Side-chain requirements at a nanobody interface with an IS110 family transposase

The site considered here poses a mixed chemical problem. Its surface is largely helical and sets greasy and aromatic side chains (alanine, methionine, tyrosine, tryptophan) among polar threonines and glutamines, with arginines and a glutamate close by. A binder must therefore cover nonpolar surface while giving the polar and charged groups suitable partners. The target is an IS110 family transposase from Actinomycetes, possibly a single domain of it, and the binder is a nanobody. Structures and binding effects alike are computed, taken from a structure prediction model's assessment of the interface, and none is measured. Numbering runs sequentially along each chain shown and does not follow an antibody scheme.

Target sequence: MSETAVTTQVVVLGVDTHQQTHHAAIAATDGRPLADREFPTTTAGYTQLWQWACGFGRVEDAAVESSASYGAGLTRMLTAEGVRVIEVNTPDLPRRYAHGKTDQ

Starting nanobody sequence: EVQLVESGGGLVQPGGSLRLSCTTSTSLSNLIAMGWYRQAPGKQRELVASITRDGSTYYADSMKGRFTISRDNARNTVFLEMNNLTTEDTAVYYCNAYEDTGDDYPEKYWGQGTQVTVSS

Predicted structure:
Amino acid sequence: MSETAVTTQVVVLGVDTHQQTHHAAIAATDGRPLADREFPTTTAGYTQLWQWACGFGRVEDAAVESSASYGAGLTRMLTAEGVRVIEVNTPDLPRRYAHGKTDQ
Amino acid sequence: EVQLVESGGGLVQPGGSLRLSCTTSTSLSNLIAMGWYRQAPGKQRELVASITRDGSTYYADSMKGRFTISRDNARNTVFLEMNNLTTEDTAVYYCNAYEDTGDDYPEKYWGQGTQVTVSS
Repeated sequence: MSETAVTTQVVVLGVDTHQQTHHAAIAATDGRPLADREFPTTTAGYTQLWQWACGFGRVEDAAVESSASYGAGLTRMLTAEGVRVIEVNTPDLPRRYAHGKTDQ
Repeated sequence: EVQLVESGGGLVQPGGSLRLSCTTSTSLSNLIAMGWYRQAPGKQRELVASITRDGSTYYADSMKGRFTISRDNARNTVFLEMNNLTTEDTAVYYCNAYEDTGDDYPEKYWGQGTQVTVSS
């Protein structure tokens, strides 16, 4: 059952950040999971993560969960791309996102 | 500063093929990634394909199997081969690149775009 009607290909990005890797997940706006993948915690890794995410659609919102400052570079890149970023740092912010993301 | 020049756009019939090229003013080894985006009338710009310095490729789900991104490091050029085109592929295609500047996020560059029109 397919429709050719105009659709907004908008996706939501969630990222769990660590010293060496970032684990990214993509979901549709209705919450349906689409994919997940790990990327290195480097500028090249952030760029790969962004390119991978864009393959699913337009990223408008991201939740970035990190300990310490590991997510700062990714957050700066996503902000520069126009993404609305919610950064979650242990223990500074609520640990849950709307879809039940885990505590750190 | 990185300059990007696209070429290879044009008019093609449905089912046809085109090859787009994007030449950079710098060595491809200085770029983290290069890619192609497109913007159809009334739509927002969307990813088509990208290739990173390590050779990894990423494709929008809707283009998988029809489009191939590749590069020629000696000519500082990235290609997009588009096959089995349909009218839905009509758009301006933009080359982009990400440069590692030593900061914790990359510098982004865009070309001026090349028109692809699929029409009988």

In the starting model, all three binder loops meet the target. In CDR1, Ile32 lies against target Thr43, Ala44 and Thr47. In CDR2, Ser50 hydrogen-bonds to target Gln51, Thr52 to target Gln48, and Tyr58 to target Arg37, with Tyr58 also covering target Trp52. In CDR3, Tyr98 touches target Thr47 and Met77 and hydrogen-bonds to target Trp50 and Glu81; Pro106 rests on target Thr43 and Met77; Asp104 and Lys108 form salt bridges with target Arg76 and Glu81. Each variant below is compared with the running best, which at first is this starting design.

Variant threonine 52 to leucine with tyrosine 58 to histidine, scored against the target: a large predicted loss in affinity. Both positions are in CDR2. Thr52 gives up its hydrogen bond to target Gln48, and Tyr58 its hydrogen bond to target Arg37 and its contacts with target Gln48, Gln51 and Trp52. The model finds no reliable placement for the variant, so no new contacts can be read. Losing the broad aromatic ring may contribute, but the pair does not show which change is responsible. The starting design remains the running best.

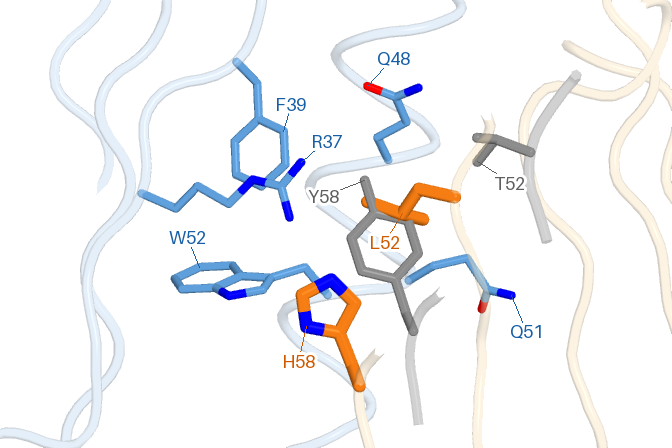
Close-up of threonine 52 to leucine and tyrosine 58 to histidine, with the old side chains in gray, the new ones in orange and target residues, including Arg37, Gln48, Gln51 and Trp52, in blue. Throughout, dashed lines are the polar contacts of just the one model drawn; some don't hold up in repeat predictions, and the text doesn't count them.

The predicted outcome of isoleucine 32 to leucine is a gain in binding to the target. This CDR1 residue touches target Thr43, Ala44 and Thr47 both before and after the change. The two side chains are equally greasy and differ only in shape, so leucine may simply fit a little better; the contacts themselves do not explain the gain. Leu32 is carried forward.

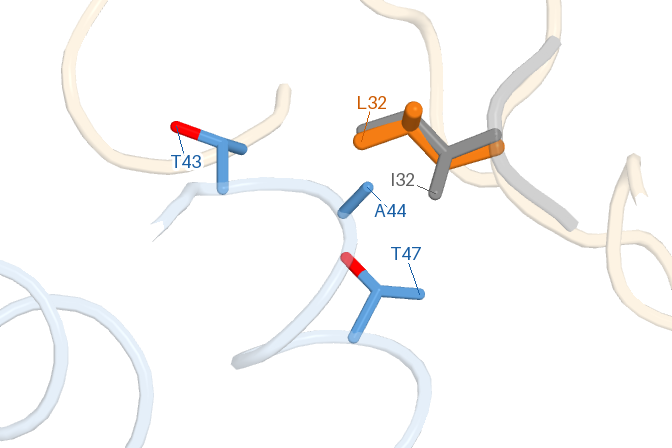
Close-up of isoleucine 32 to leucine beside target Thr43, Ala44 and Thr47.

With serine 56 to glutamate in place, the binder appears, by prediction, to match the running best. Ser56, in CDR2, has only slight contact with target Gln48, whereas Glu56 forms a salt bridge with target Arg37. The opposite charges suit each other, but the cost of stripping water from both groups may offset the benefit. The change is not kept at this point.

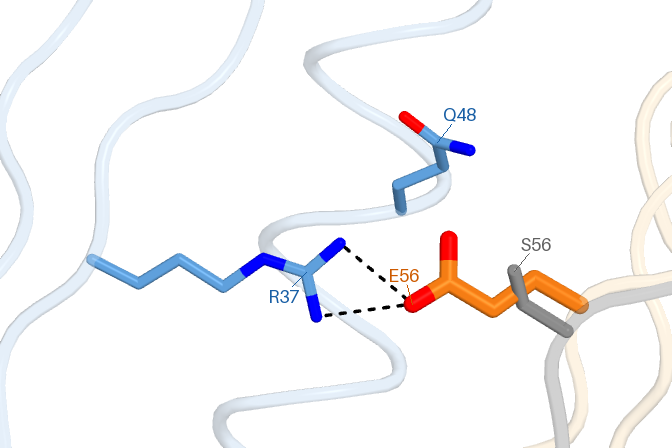
Close-up of serine 56 to glutamate beside target Arg37 and Gln48.

Serine 56 to glutamate together with proline 106 to isoleucine probably improves binding, according to the model. Glu56 again pairs with target Arg37. In CDR3, Ile106 keeps proline's contacts with target Thr43 and Met77 and adds target Tyr46. Nearby, binder Tyr37 gains a hydrogen bond to target Trp50 and Asp100 one to target Thr43, while Thr52 loses its firm contact with target Gln48. Since glutamate alone made no difference, the extra nonpolar contact of isoleucine may matter, though proline 106 to isoleucine is not tested by itself. Both changes are carried forward.

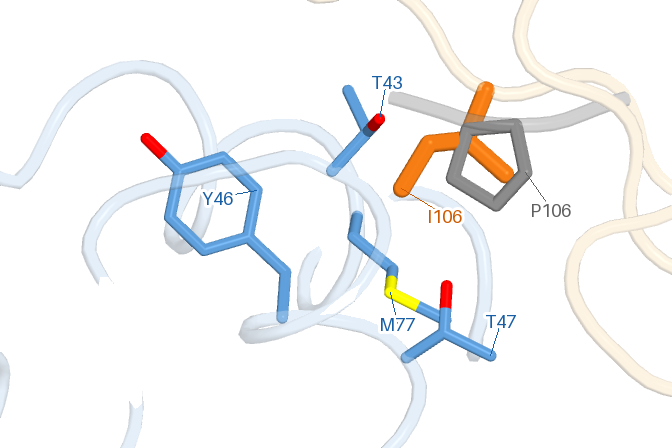
Close-up of proline 106 to isoleucine beside target Thr43, Tyr46, Thr47 and Met77.

Variant tyrosine 59 to isoleucine, scored against the target: a predicted loss in affinity. This residue, at the end of CDR2, grazes target Gly55 before and after the change. The one recorded difference lies elsewhere, where binder Asp104 loses a hydrogen bond to target Tyr46. The direct contacts do not account for the result, and the running best keeps Tyr59.

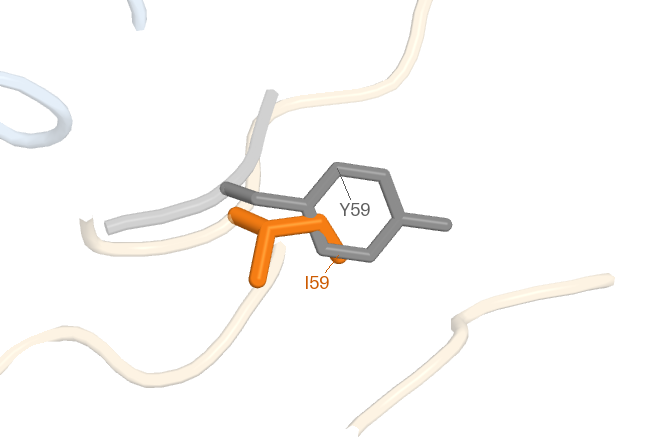
Close-up of tyrosine 59 to isoleucine, where no target residue is close enough to be drawn.

The predicted outcome of leucine 32 to glutamine is a large loss of binding to the target. Leu32 covers target Thr43, Ala44 and Thr47; Gln32 still reaches Ala44 and Thr47 but leaves Thr43. A polar amide probably pays a price for being buried here without gaining a hydrogen bond in return. Leu32 stays in the running best.

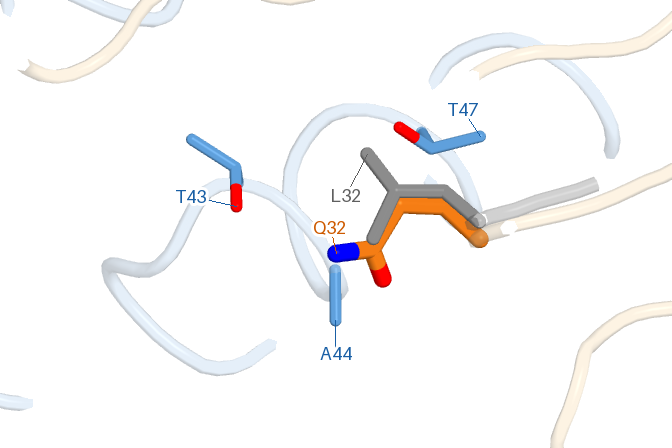
Close-up of leucine 32 to glutamine beside target Thr43, Ala44 and Thr47.

With threonine 52 to serine in place, the binder appears to match the running best in the prediction. In the running best, Thr52 only brushes target Gln48; Ser52 lightly meets both Gln48 and Gln51. Binder Asp54 gains a hydrogen bond to target Gln48, while Tyr37 and Asp104 lose theirs to target Trp50 and Tyr46. Both side chains are small and carry a hydroxyl, so a similar result is plausible. Thr52 is retained.

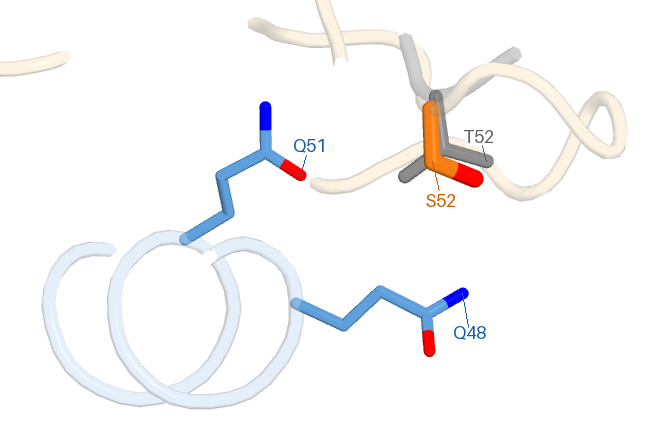
Close-up of threonine 52 to serine beside target Gln48 and Gln51.

Alanine 33 to proline together with tyrosine 105 to valine probably impairs binding, on the model's evidence. In CDR1, Pro33 makes fuller contact with target Thr47 and Gln48 than Ala33 does. In CDR3, Val105 loses the contact that Tyr105 has with target Arg76, perhaps because it is too small to reach. Leu32 also parts from target Thr47. The two changes are not separated, so neither can be blamed alone, and the running best is unchanged.

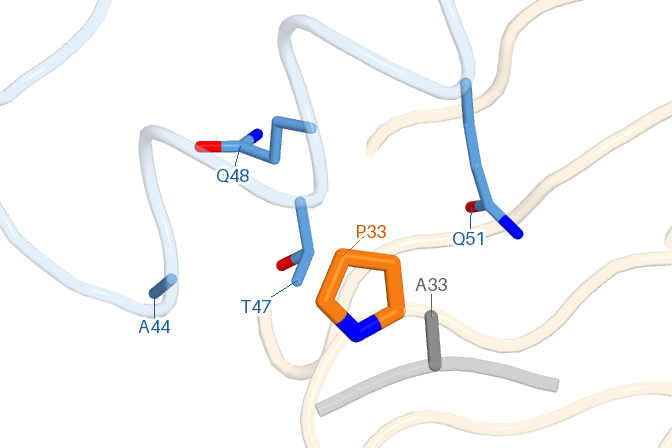
Close-up of alanine 33 to proline beside target Ala44, Thr47, Gln48 and Gln51.

Variant serine 50 to arginine, scored against the target: a large predicted loss in affinity. Ser50, in CDR2, lies against target Gln51 and hydrogen-bonds to it. With Arg50 the model no longer settles on a trustworthy arrangement. A long, charged side chain is probably too bulky for a place that serine fills. Ser50 is kept.

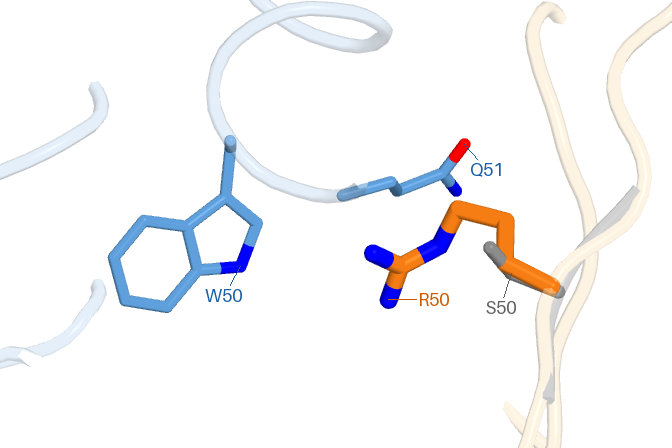
Close-up of serine 50 to arginine, with the variant laid onto the earlier design's pose, beside target Trp50 and Gln51.

The predicted outcome of glutamate 56 to isoleucine is a large loss of binding to the target. The salt bridge with target Arg37 disappears, and Ile56 only skims target Gln48. Serine and glutamate were predicted to perform alike here in an earlier background, so the missing salt bridge may not be the whole reason; a greasy side chain may also suit these polar surroundings poorly. Glu56 stays.

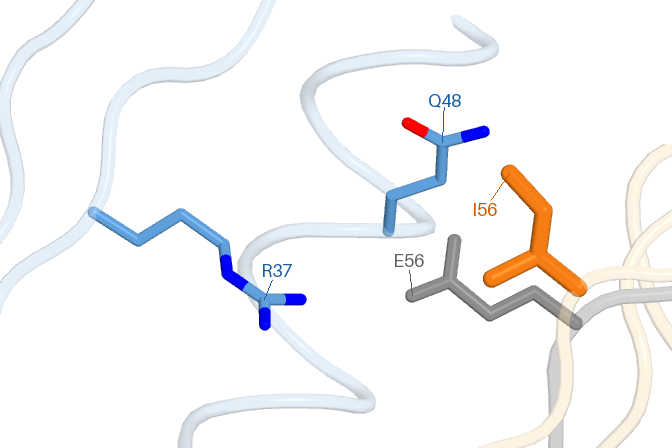
Close-up of glutamate 56 to isoleucine beside target Arg37 and Gln48.

With leucine 32 to histidine in place, the binder appears to underperform the running best by a wide predicted margin. His32 keeps the contacts with target Thr43, Ala44 and Thr47 and even gains a hydrogen bond to Thr43. Elsewhere, Tyr37 and Asp104 lose hydrogen bonds to target Trp50 and Tyr46. As with glutamine, a polar side chain seems costly at this position, and one new hydrogen bond does not make up for it. Leu32 remains.

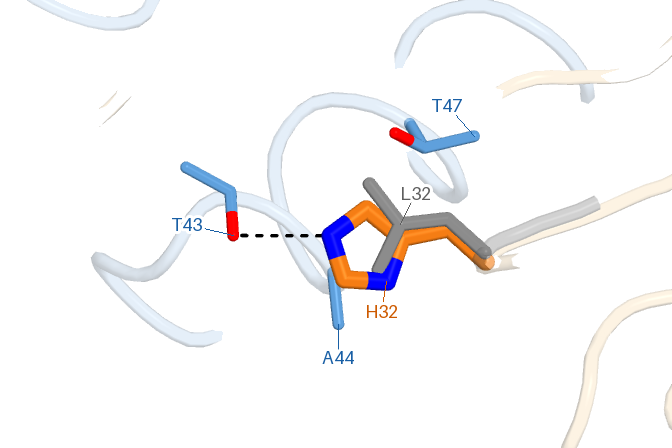
Close-up of leucine 32 to histidine beside target Thr43, Ala44 and Thr47.

Tyrosine 98 to isoleucine probably impairs binding, and the predicted effect is large. Tyr98, in CDR3, touches target Thr47, Met77 and Glu81 and hydrogen-bonds to target Trp50 and Glu81. The isoleucine variant has no dependable modelled placement. Isoleucine is greasy but has neither an aromatic ring nor a hydroxyl, so it cannot replace those side-chain hydrogen bonds. Tyr98 is retained.

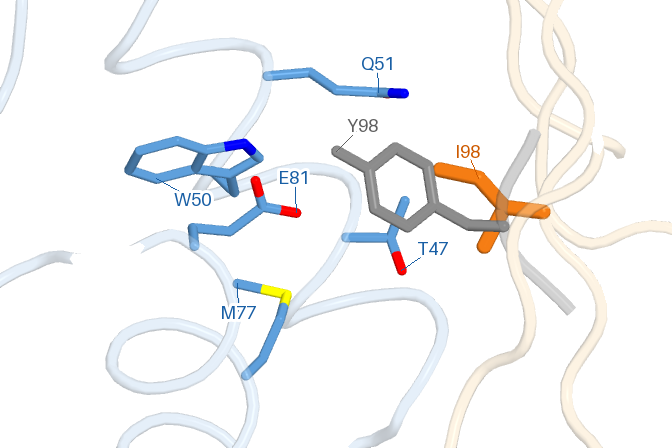
Close-up of tyrosine 98 to isoleucine beside target Thr47, Trp50, Gln51, Met77 and Glu81.

Variant threonine 52 to methionine, scored against the target: a predicted gain in affinity. Where Thr52 only brushes target Gln48, Met52 lies firmly against target Thr47, Gln48 and Gln51. Binder Tyr37 exchanges its hydrogen bond to target Trp50 for one to target Gln51. The longer, flexible, nonpolar side chain probably covers surface that threonine leaves open. Met52 is carried forward.

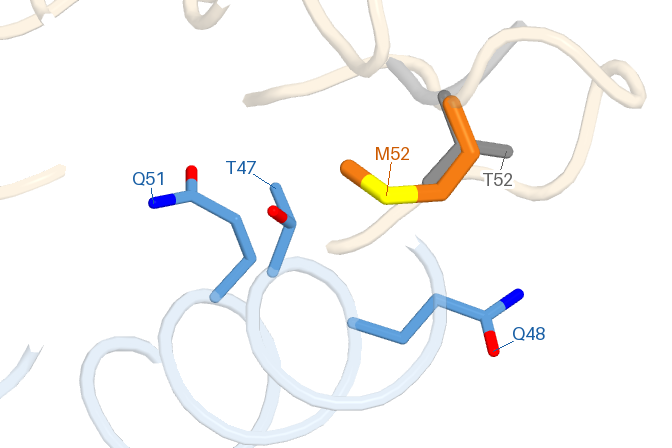
Close-up of threonine 52 to methionine beside target Thr47, Gln48 and Gln51.

The predicted outcome of tyrosine 98 to serine with tyrosine 105 to leucine is a large loss of binding to the target. Ser98 keeps no lasting contact, so the contacts with target Thr47, Met77 and Glu81 and the hydrogen bonds to Trp50 and Glu81 all go. Leu105 still touches target Arg76. The small serine probably leaves a gap, which would agree with the isoleucine result, although the pair does not isolate it. Both tyrosines stay.

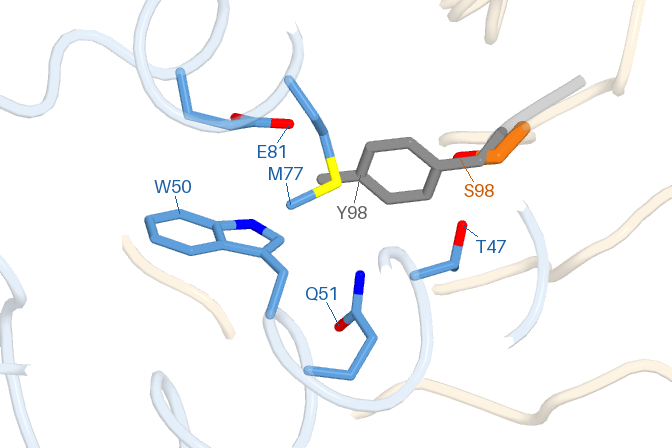
Close-up of tyrosine 98 to serine beside target Thr47, Trp50, Gln51, Met77 and Glu81.

With glutamate 56 to arginine and tyrosine 59 to arginine in place, the binder appears to fall far short of the running best in the prediction. Glu56 loses its salt bridge with target Arg37 and its hydrogen bond to target Gln48, and neither new arginine holds a lasting contact. Asp104 also loses its salt bridge with target Arg76. Placing positive charge near target Arg37 is probably unfavorable, but the share of each change is unknown. Neither is adopted.

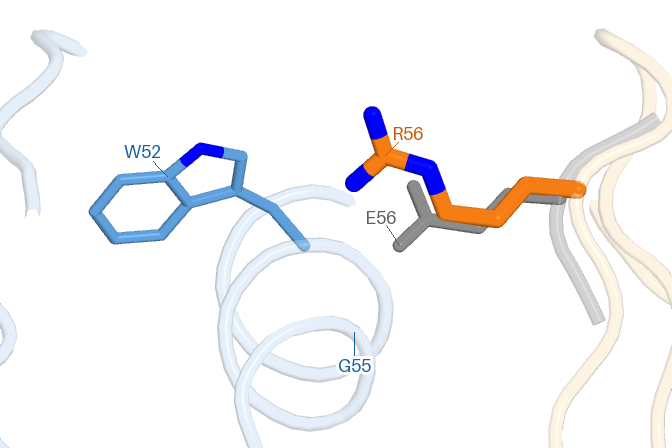
Close-up of glutamate 56 to arginine, with the old binder laid onto the new pose, beside target Trp52 and Gly55.

Lysine 108 to arginine probably makes no difference to binding, as far as the model can tell. Lys108, in CDR3, forms a salt bridge with target Glu81. Arg108 keeps it and adds contact with target Ala80, including a hydrogen bond from its side chain to that residue's backbone. Both side chains are positively charged, which may be what counts here. Lys108 is kept.

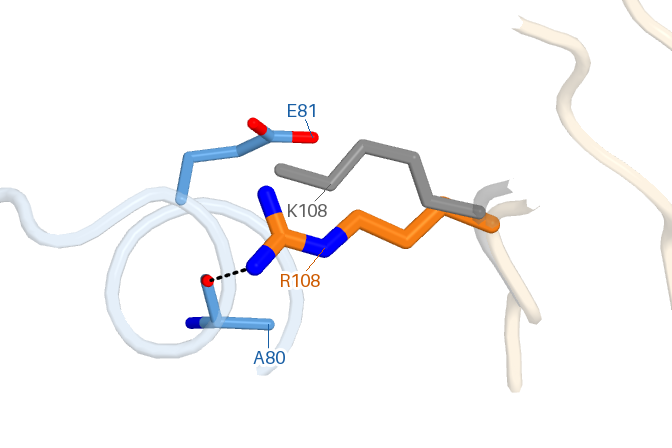
Close-up of lysine 108 to arginine beside target Ala80 and Glu81.

The overall best design is therefore the one that carries Leu32, Met52, Glu56 and Ile106. It is predicted to bind far better than the starting nanobody, and its modelled interface is confident.

Final nanobody sequence: EVQLVESGGGLVQPGGSLRLSCTTSTSLSNLLAMGWYRQAPGKQRELVASIMRDGETYYADSMKGRFTISRDNARNTVFLEMNNLTTEDTAVYYCNAYEDTGDDYIEKYWGQGTQVTVSS

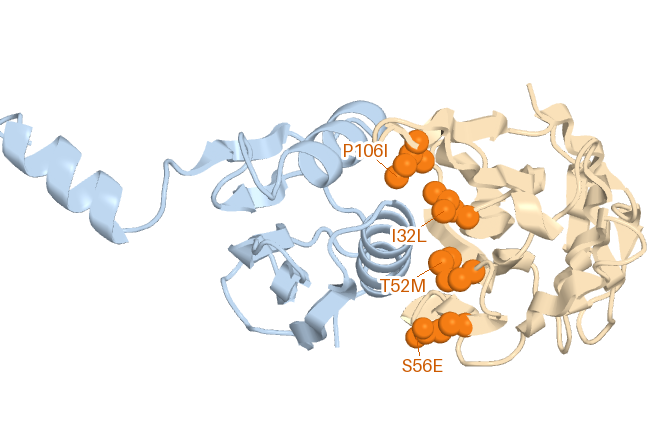
The whole final complex, with the target in pale blue, the binder in pale orange and the side chains that differ from the start shown as orange spheres.

Taken together, the predictions favor a binder that meets this target with nonpolar side chains at a few central positions and well-matched polar groups around them. Position 32 calls for a greasy side chain against target Thr43, Ala44 and Thr47: leucine is preferred to isoleucine, and glutamine and histidine are both strongly disfavored. Position 52 gains from methionine, which spans target Thr47, Gln48 and Gln51, while threonine and serine are equivalent; leucine was seen only beside a second change, so it remains unjudged. Position 98 needs tyrosine, which combines nonpolar contact with hydrogen bonds to target Trp50 and Glu81. Position 50 favors small serine beside target Gln51 over bulky arginine.

At the edges, charge matters. Position 108 accepts either lysine or arginine opposite target Glu81. At position 56, glutamate facing target Arg37 is favored over isoleucine, and probably over arginine, though its advantage over serine is unproven. Isoleucine at position 106 is promising against target Thr43, Tyr46 and Met77, but it was tested only together with Glu56. Tyr59 is best left alone, for reasons the contacts do not reveal. Tyr58 and Tyr105 were changed only in combinations that did worse, so keeping them is the cautious choice. What the predictions advise against is polar side chains at position 32, loss of the tyrosine at 98, a bulky charge at 50 and a greasy residue at 56.